Engineer: The target is a nuclear transport factor 2 family protein from Actinomycetes: MTAPSTGNTASTGYTPSPTDVAGVLAWFENFDALAVAKDVEAMADQAMFPLNEVSDGKAESYDRARYIAQMTSELGGSEQVDMVSVRTPTFLNENLVFVVTDATITVGDSSQQVRYGDLLVKCAGDWKFQTMVQGGWTDF

The starting binder is an antibody Fv: VH: QVQLQQSGAELARPGASVKLSCKASGYSIRYGQAQWLKQRPGQGLEWIGAINLKGGITKFTQKFKDKATLTADKSSTTAYMQLSSLASEDSAVYYCARRFIYLPERDYWGQGTTLTVSS VL: QAVVTQESALTTSPGETVTLTCRSSTGAVTTGNKANWVQEKPDHLFTGLIGGTSKRAPGVPARFSGSLIGDKAALIITGAQTEDEAIYFCALKFNGVSVFGGGTKLTVL

A model of the two together, with the target as the first chain:
């Protein structure tokens, strides 16, 4: 006896367990902690290289050295930037998950909401971050 | 604190090109935008254009679309503006201003670079 | 191209409230124009005050506020002080292009 939730709702052909979803969310909690600690080497260990970055009208690939240089520069600011994130995973299959992040960035008493995406790939049982997707760069 | 350092004064001949720089310290480039402005006495501020440092997408005021080229060094926090086919009307003080794309009130200004075009 | 218009000069006194305005040639100013206010003090010292119409920059005194009033963007200085004597520029955004007004010279006597 099967009881589909809506009967006609299409799925991606893979339905993750709550444990699978929790595992992805825990991965991001760890990655966020590494970013707070400014541990760029450990952040790079969480990535599969070449790492892709896709934005409005542009795509490029990073090797490990370039990723470390980019993150060192991005995390080197003296202003305290707080980010509160809500993540929504969508599994393409058991080895591929696309995660939409809705975040609030706060600097002092100023805040703004942003949305971006990440593709995670399972490598030898561990999630690795392989593609960053962030739009809105055509806004001026 | 965010500090912007613009390159030093330039003296150029008509028809030449010049490349001005704007280096930021204490500034995250992930959400950064570099804007360039021109100020001549009696004309106020003119917005030349901007580059979104993530991805390198640019926008210009129509007047400057064929005059200015904006770039940035991805391994550092330096933004560049190249001005081509220089003429006497290009003599001005040029400002770099940096802000976060998502936090527009975070608007930091450089000290300006004086460009003199003379024959 | 749009033209952005500001008062050329205003005079106020310490303790008074003064309102600087920023008009668009294309119609009413909206939040989509992302009004940006910048202060210029002597020796070309530029300081961003307000972005996104009403968001105050860090370290900017609370007496500065930004809003839309009628068809214009406005910078309001509540309780002006002598150190507020400066030139104030407004910039409005149109399809990603910022257009600066001519600036308002504020004198505080």

How does it sit?

Analyst: Every structure and binding outcome here is computed, not measured. Numbering runs sequentially along each chain, and VH and VL mark binder residues.

VH supplies most of the interface. Its Tyr31, Asn52, Lys54 and Ile101 surround target Trp137, while CDR-H2 and VL Lys93 cradle target Phe140. VH Arg30 and Lys54 form salt bridges with target Glu74, and CDR-H3 lies across the strands bearing target Val107 and Val114. This design is our template until a mutant improves on it.

Engineer: Could you help me understand the effect of VH Ile51Val on recognition?

Analyst: Predicted recognition looks essentially the same, so the template stays. This CDR-H2 isoleucine only grazes target Phe140, which may be why losing a methyl group matters little, though the mutant's pose is uncertain.

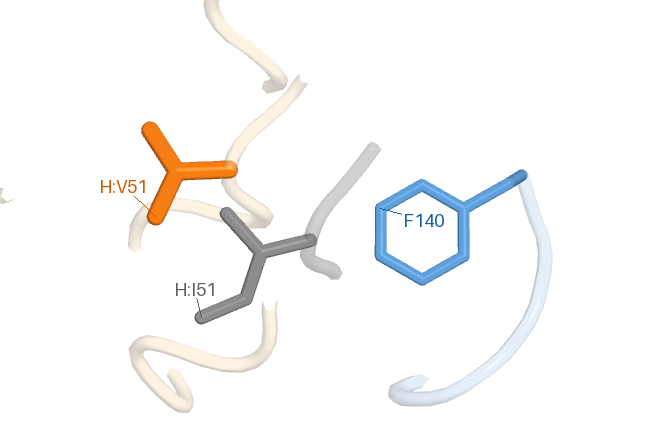
VH Ile51Val beside target Phe140, with the old side chain gray, the new one orange and the target blue. Dashes in these pictures mark polar contacts in a single prediction; the text counts only contacts that most of the models share.

Engineer: What happens to binding in the VH Tyr31Met mutant?

Analyst: It is predicted to go down. The CDR-H1 tyrosine rests against target Ile105, Gln134 and Trp137. Methionine cannot be placed reliably, but a flexible chain probably fills that space less well than a broad ring.

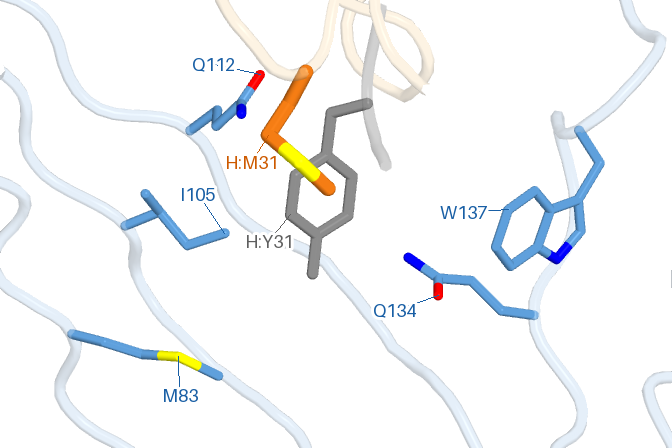
VH Tyr31Met among target Ile105, Gln134 and Trp137.

Engineer: Any binding penalty or bonus from VH Ala50Phe, Lys54Arg and Ile101Phe together?

Analyst: A predicted penalty. In the template, VH Ala50 meets target Phe140, VH Ile101 meets target Trp137, and VH Lys54 pairs with target Glu53 and Glu74. Every replacement is larger, so crowding is plausible, but there is no dependable pose and no mutation can be singled out.

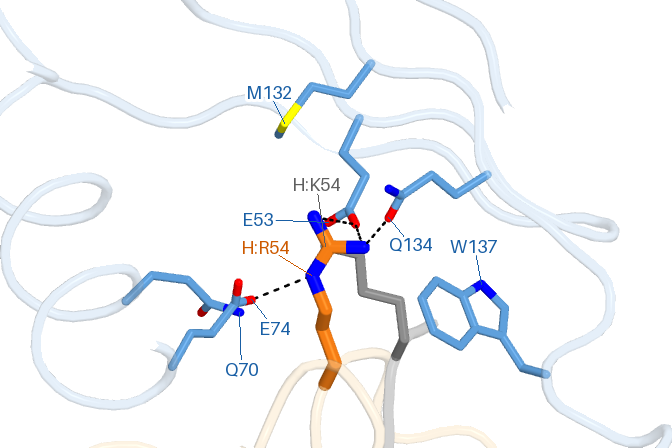
VH Lys54Arg near target Glu53, Glu74 and Trp137.

Engineer: How do VH Tyr31Phe, Ala50Pro and Glu105Asn alter recognition?

Analyst: Modelled recognition worsens. VH Tyr31 loses its hydroxyl, proline constrains the backbone beside target Phe140, and VH Glu105, which hydrogen-bonds to target Ser110, loses its charge. Any of these could matter, and the new contacts are unresolved.

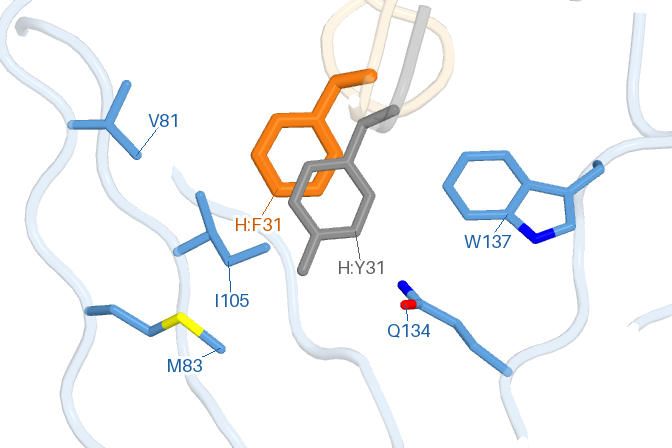
VH Tyr31Phe among target Ile105, Gln134 and Trp137.

Engineer: I wonder how VH Gly55Phe and Ile101Thr, with VL Asn95Asp, affect recognition.

Analyst: Predicted recognition improves, and this becomes the template. VH Gly55 offers only a backbone hydrogen bond to target Lys58. Phenylalanine keeps it and adds packing against target Glu53 and Trp137, plausibly burying more of the tryptophan. VH Thr101 still meets that tryptophan, while VL position 95 makes no lasting contact either way.

Nearby, VH Gln33 gains a hydrogen bond to the target Asp139 backbone and contact with Phe140. VH Asn52 loses its bonds to the target backbone, and VH Ile57 leaves target Phe140. The credit belongs to the mutations as a set.

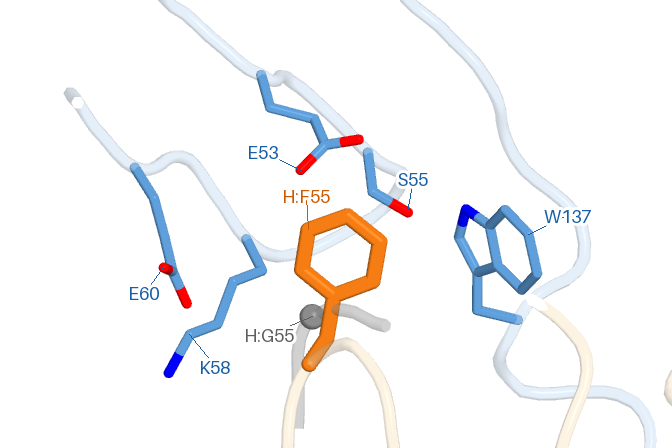
VH Gly55Phe beside target Glu53, Lys58 and Trp137.

Engineer: What happens to binding with VH Ile29Phe, Arg30Lys and Asn52Ala?

Analyst: It is expected to go up, and all three enter the template. VH Lys30 keeps the salt bridge to target Glu74 and also reaches Trp137. VH Ala52 gives up that tryptophan but stays on target Phe140. VH Phe29 merely brushes target Ser73, where isoleucine lay against both Ser73 and Glu74. VH Ser28 gains contact with target Glu79, and VH Phe55 loses its backbone bond. The loops may fit better overall, though the contributions cannot be separated.

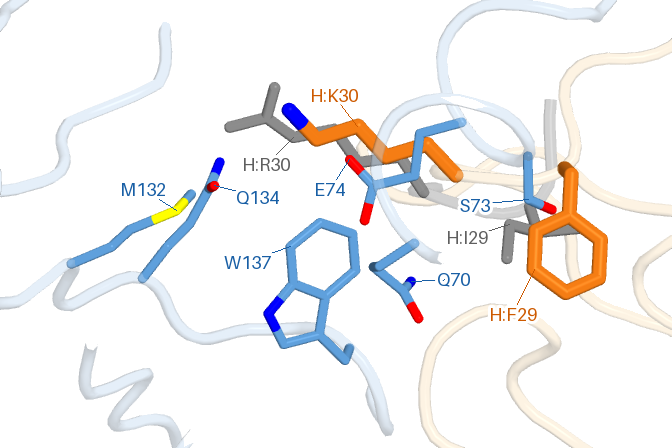
VH Arg30Lys and Ile29Phe near target Ser73, Glu74 and Trp137.

Engineer: Any penalty or bonus from VH Arg99Met?

Analyst: A large predicted penalty. This CDR-H3 arginine hardly reaches target Phe140, and the mutant has no trustworthy pose, so the contacts don't explain the loss.

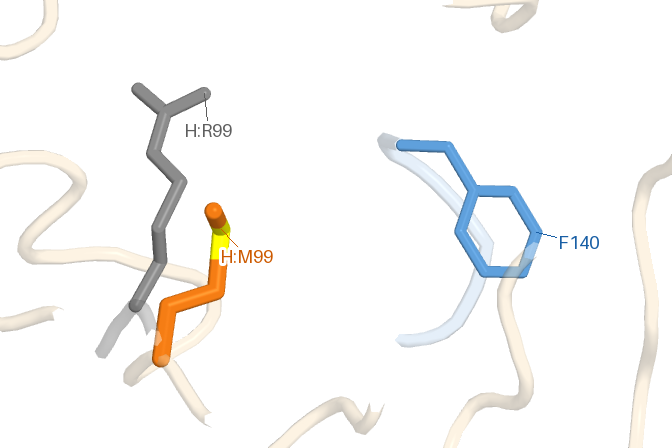
VH Arg99Met beside target Phe140.

Engineer: How do VH Tyr31Asp and Ala52Gly, with VL Pro58Ser, alter recognition?

Analyst: Computed recognition worsens sharply. In the template, VH Tyr31 sits against target Val81, Ile105 and Trp137, a hydrophobic patch that probably suits a carboxylate poorly. Glycine removes the VH methyl group touching target Phe140, while VL Pro58 only skims target Ser110. The mutant's placement is unclear, as is each mutation's share.

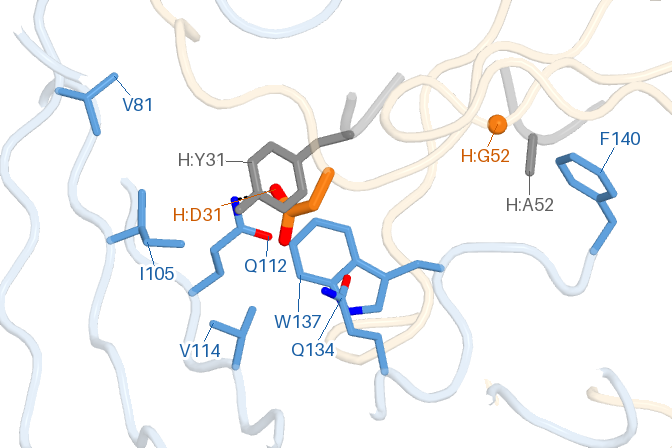
VH Tyr31Asp and Ala52Gly with target Val81, Ile105, Trp137 and Phe140.

Engineer: Could you explain the effect of VH Tyr27Trp, Ile51Val and Tyr102His on recognition?

Analyst: Predicted recognition suffers greatly. VH Tyr102 lies against target Ile105, Gln112 and Val114, and hydrogen-bonds to Gln134 and the Gly135 backbone. Histidine may be too short and polar to do both jobs. The other two positions touch the target only lightly, but without a reliable pose or a separate test, the histidine is just a suspect.

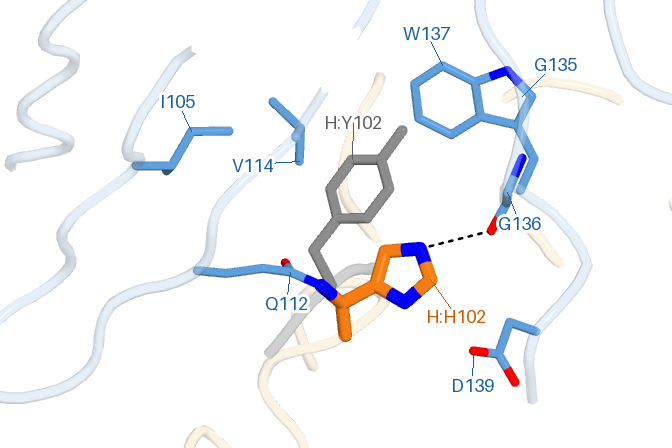
VH Tyr102His among target Ile105, Gln112, Val114 and Gly135.

Engineer: What happens to binding in the VH Arg106Tyr mutant?

Analyst: It is predicted to fall steeply. The CDR-H3 arginine lies along target Val107 and Ser110 and hydrogen-bonds to the Val107 backbone. Tyrosine's contacts are uncertain, but a rigid, neutral ring probably cannot reproduce that arrangement.

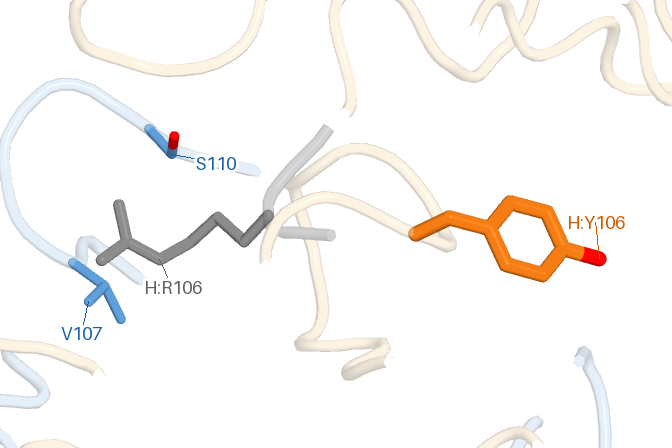
VH Arg106Tyr, laid onto the template's pose, beside target Val107 and Ser110.

Engineer: Any penalty or bonus from VL Gly96Asn?

Analyst: A predicted bonus, so it joins the template. The CDR-L3 glycine grazes target Phe140, and asparagine extends that light touch to Thr138 and Asp139. VH Phe55 gains contact with target Ser55 and regains its bond to Lys58, while VH Ser28 and Phe100 lose packing against target Glu79. A polar side chain may suit the target's tail, but these contacts offer only a weak explanation.

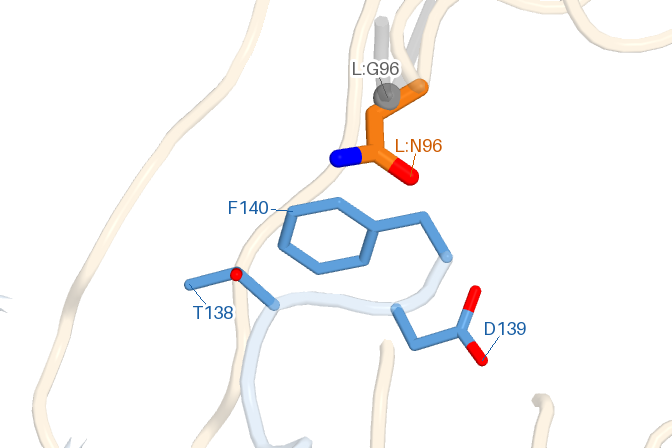
VL Gly96Asn beside target Thr138, Asp139 and Phe140.

Engineer: How does VH Gly26Lys alter recognition?

Analyst: Modelled recognition improves, and the template takes the lysine. The CDR-H1 glycine scarcely meets target Ser78 and Glu79, whereas lysine rests against Glu79. Opposite charges may help, although no salt bridge appears. Next door, VH Tyr27 gains packing against target Gly77 and backbone hydrogen bonds with Ser78, which may outweigh the backbone bonds lost by VH Ser28 and Phe55.

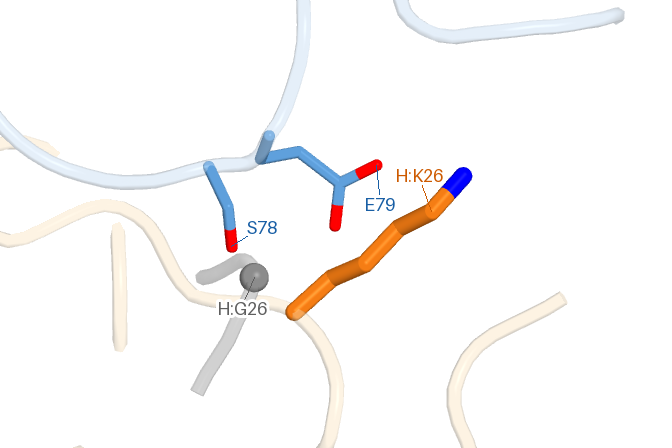
VH Gly26Lys beside target Ser78 and Glu79.

Engineer: I wonder what VH Arg99Met does to recognition on this template.

Analyst: Predicted recognition again suffers badly. Arginine's faint touch on target Phe140 gives way to no stable contact. VH Lys26 leaves target Glu79 and VH Lys54 loses a backbone bond to target Gln70, though VL Asn96 gains a bond to the target Thr138 backbone. These scattered shifts suggest the arginine helps position the binder's loops.

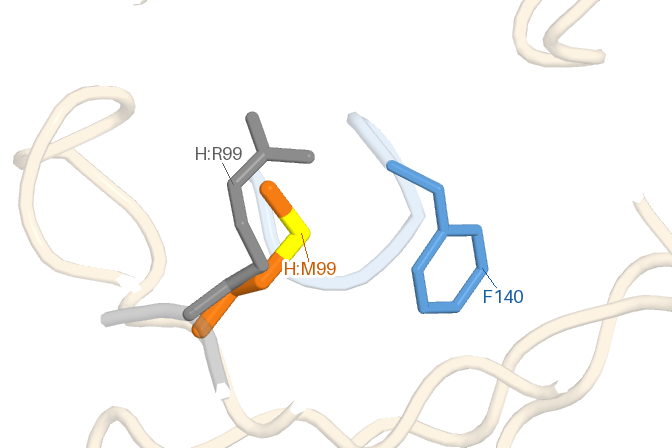
VH Arg99Met near target Phe140.

Engineer: What happens to binding with VH Arg99Met and Leu103Phe, plus VL Gly32Ser?

Analyst: It is expected to drop a long way. VH Met99 now does lean on target Phe140, and VH Phe103 reaches target Ile105 while giving up Ser111. VL position 32 has no persistent contact before or after. Meanwhile, VH Lys26 and Tyr27 lose contacts along target Gly77 to Glu79. That fits an indirect role for the arginine, although the other mutations may contribute.

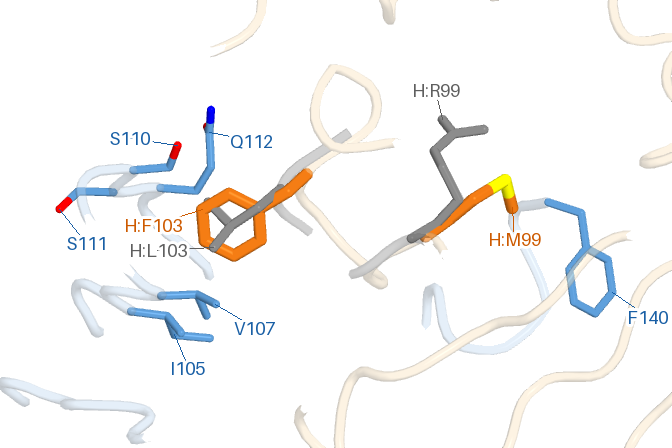
VH Leu103Phe and Arg99Met with target Ile105, Val107, Gln112 and Phe140.

Engineer: Which design comes out best overall?

Analyst: The template carrying VH Gly26Lys, Ile29Phe, Arg30Lys, Asn52Ala, Gly55Phe and Ile101Thr, with VL Asn95Asp and Gly96Asn. It is predicted to bind far better than the start, and its interface is modelled with confidence.

Its sequence is: VH: QVQLQQSGAELARPGASVKLSCKASKYSFKYGQAQWLKQRPGQGLEWIGAIALKFGITKFTQKFKDKATLTADKSSTTAYMQLSSLASEDSAVYYCARRFTYLPERDYWGQGTTLTVSS VL: QAVVTQESALTTSPGETVTLTCRSSTGAVTTGNKANWVQEKPDHLFTGLIGGTSKRAPGVPARFSGSLIGDKAALIITGAQTEDEAIYFCALKFDNVSVFGGGTKLTVL

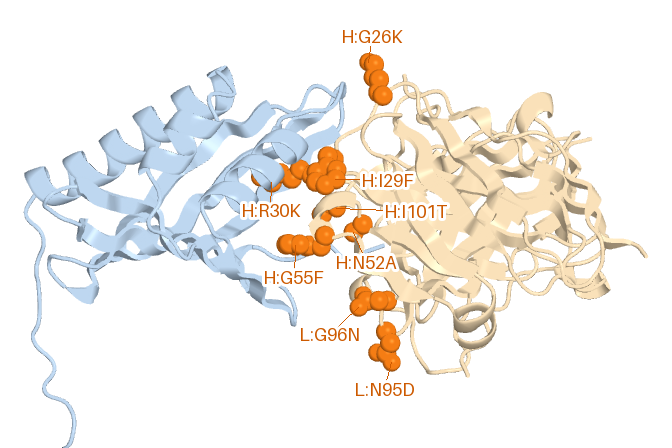
The whole final complex, with the target pale blue, the binder pale orange and side chains that differ from the start as orange spheres.

Engineer: So what does this target want from a binder?

Analyst: The predictions favor enclosing target Trp137 and Phe140. The tryptophan takes aromatic rings at VH 31 and 55, lysines at VH 30 and 54, and VH Thr101. The phenylalanine takes small alanines at VH 50 and 52, alongside VH Gln33, VH Lys59 and VL Lys93, with polar VL Asn96 nearby.

They also favor positive side chains facing the target's acids: VH Lys54 at Glu53 and Glu74, VH Lys26 and Arg106 at Glu79, and VL Lys34 at Asp139. Along the target's strands, VH Tyr102 combines packing with hydrogen bonds, and VH Leu103 adds hydrophobic contact.

The clearest substitutions to avoid are methionine for VH Tyr31 or Arg99 and tyrosine for VH Arg106. Changes at VH Ala50 and Tyr102 also look unfavorable, though only as parts of combinations. As VH Arg99 shows, a residue that hardly touches the target can still matter greatly to predicted binding.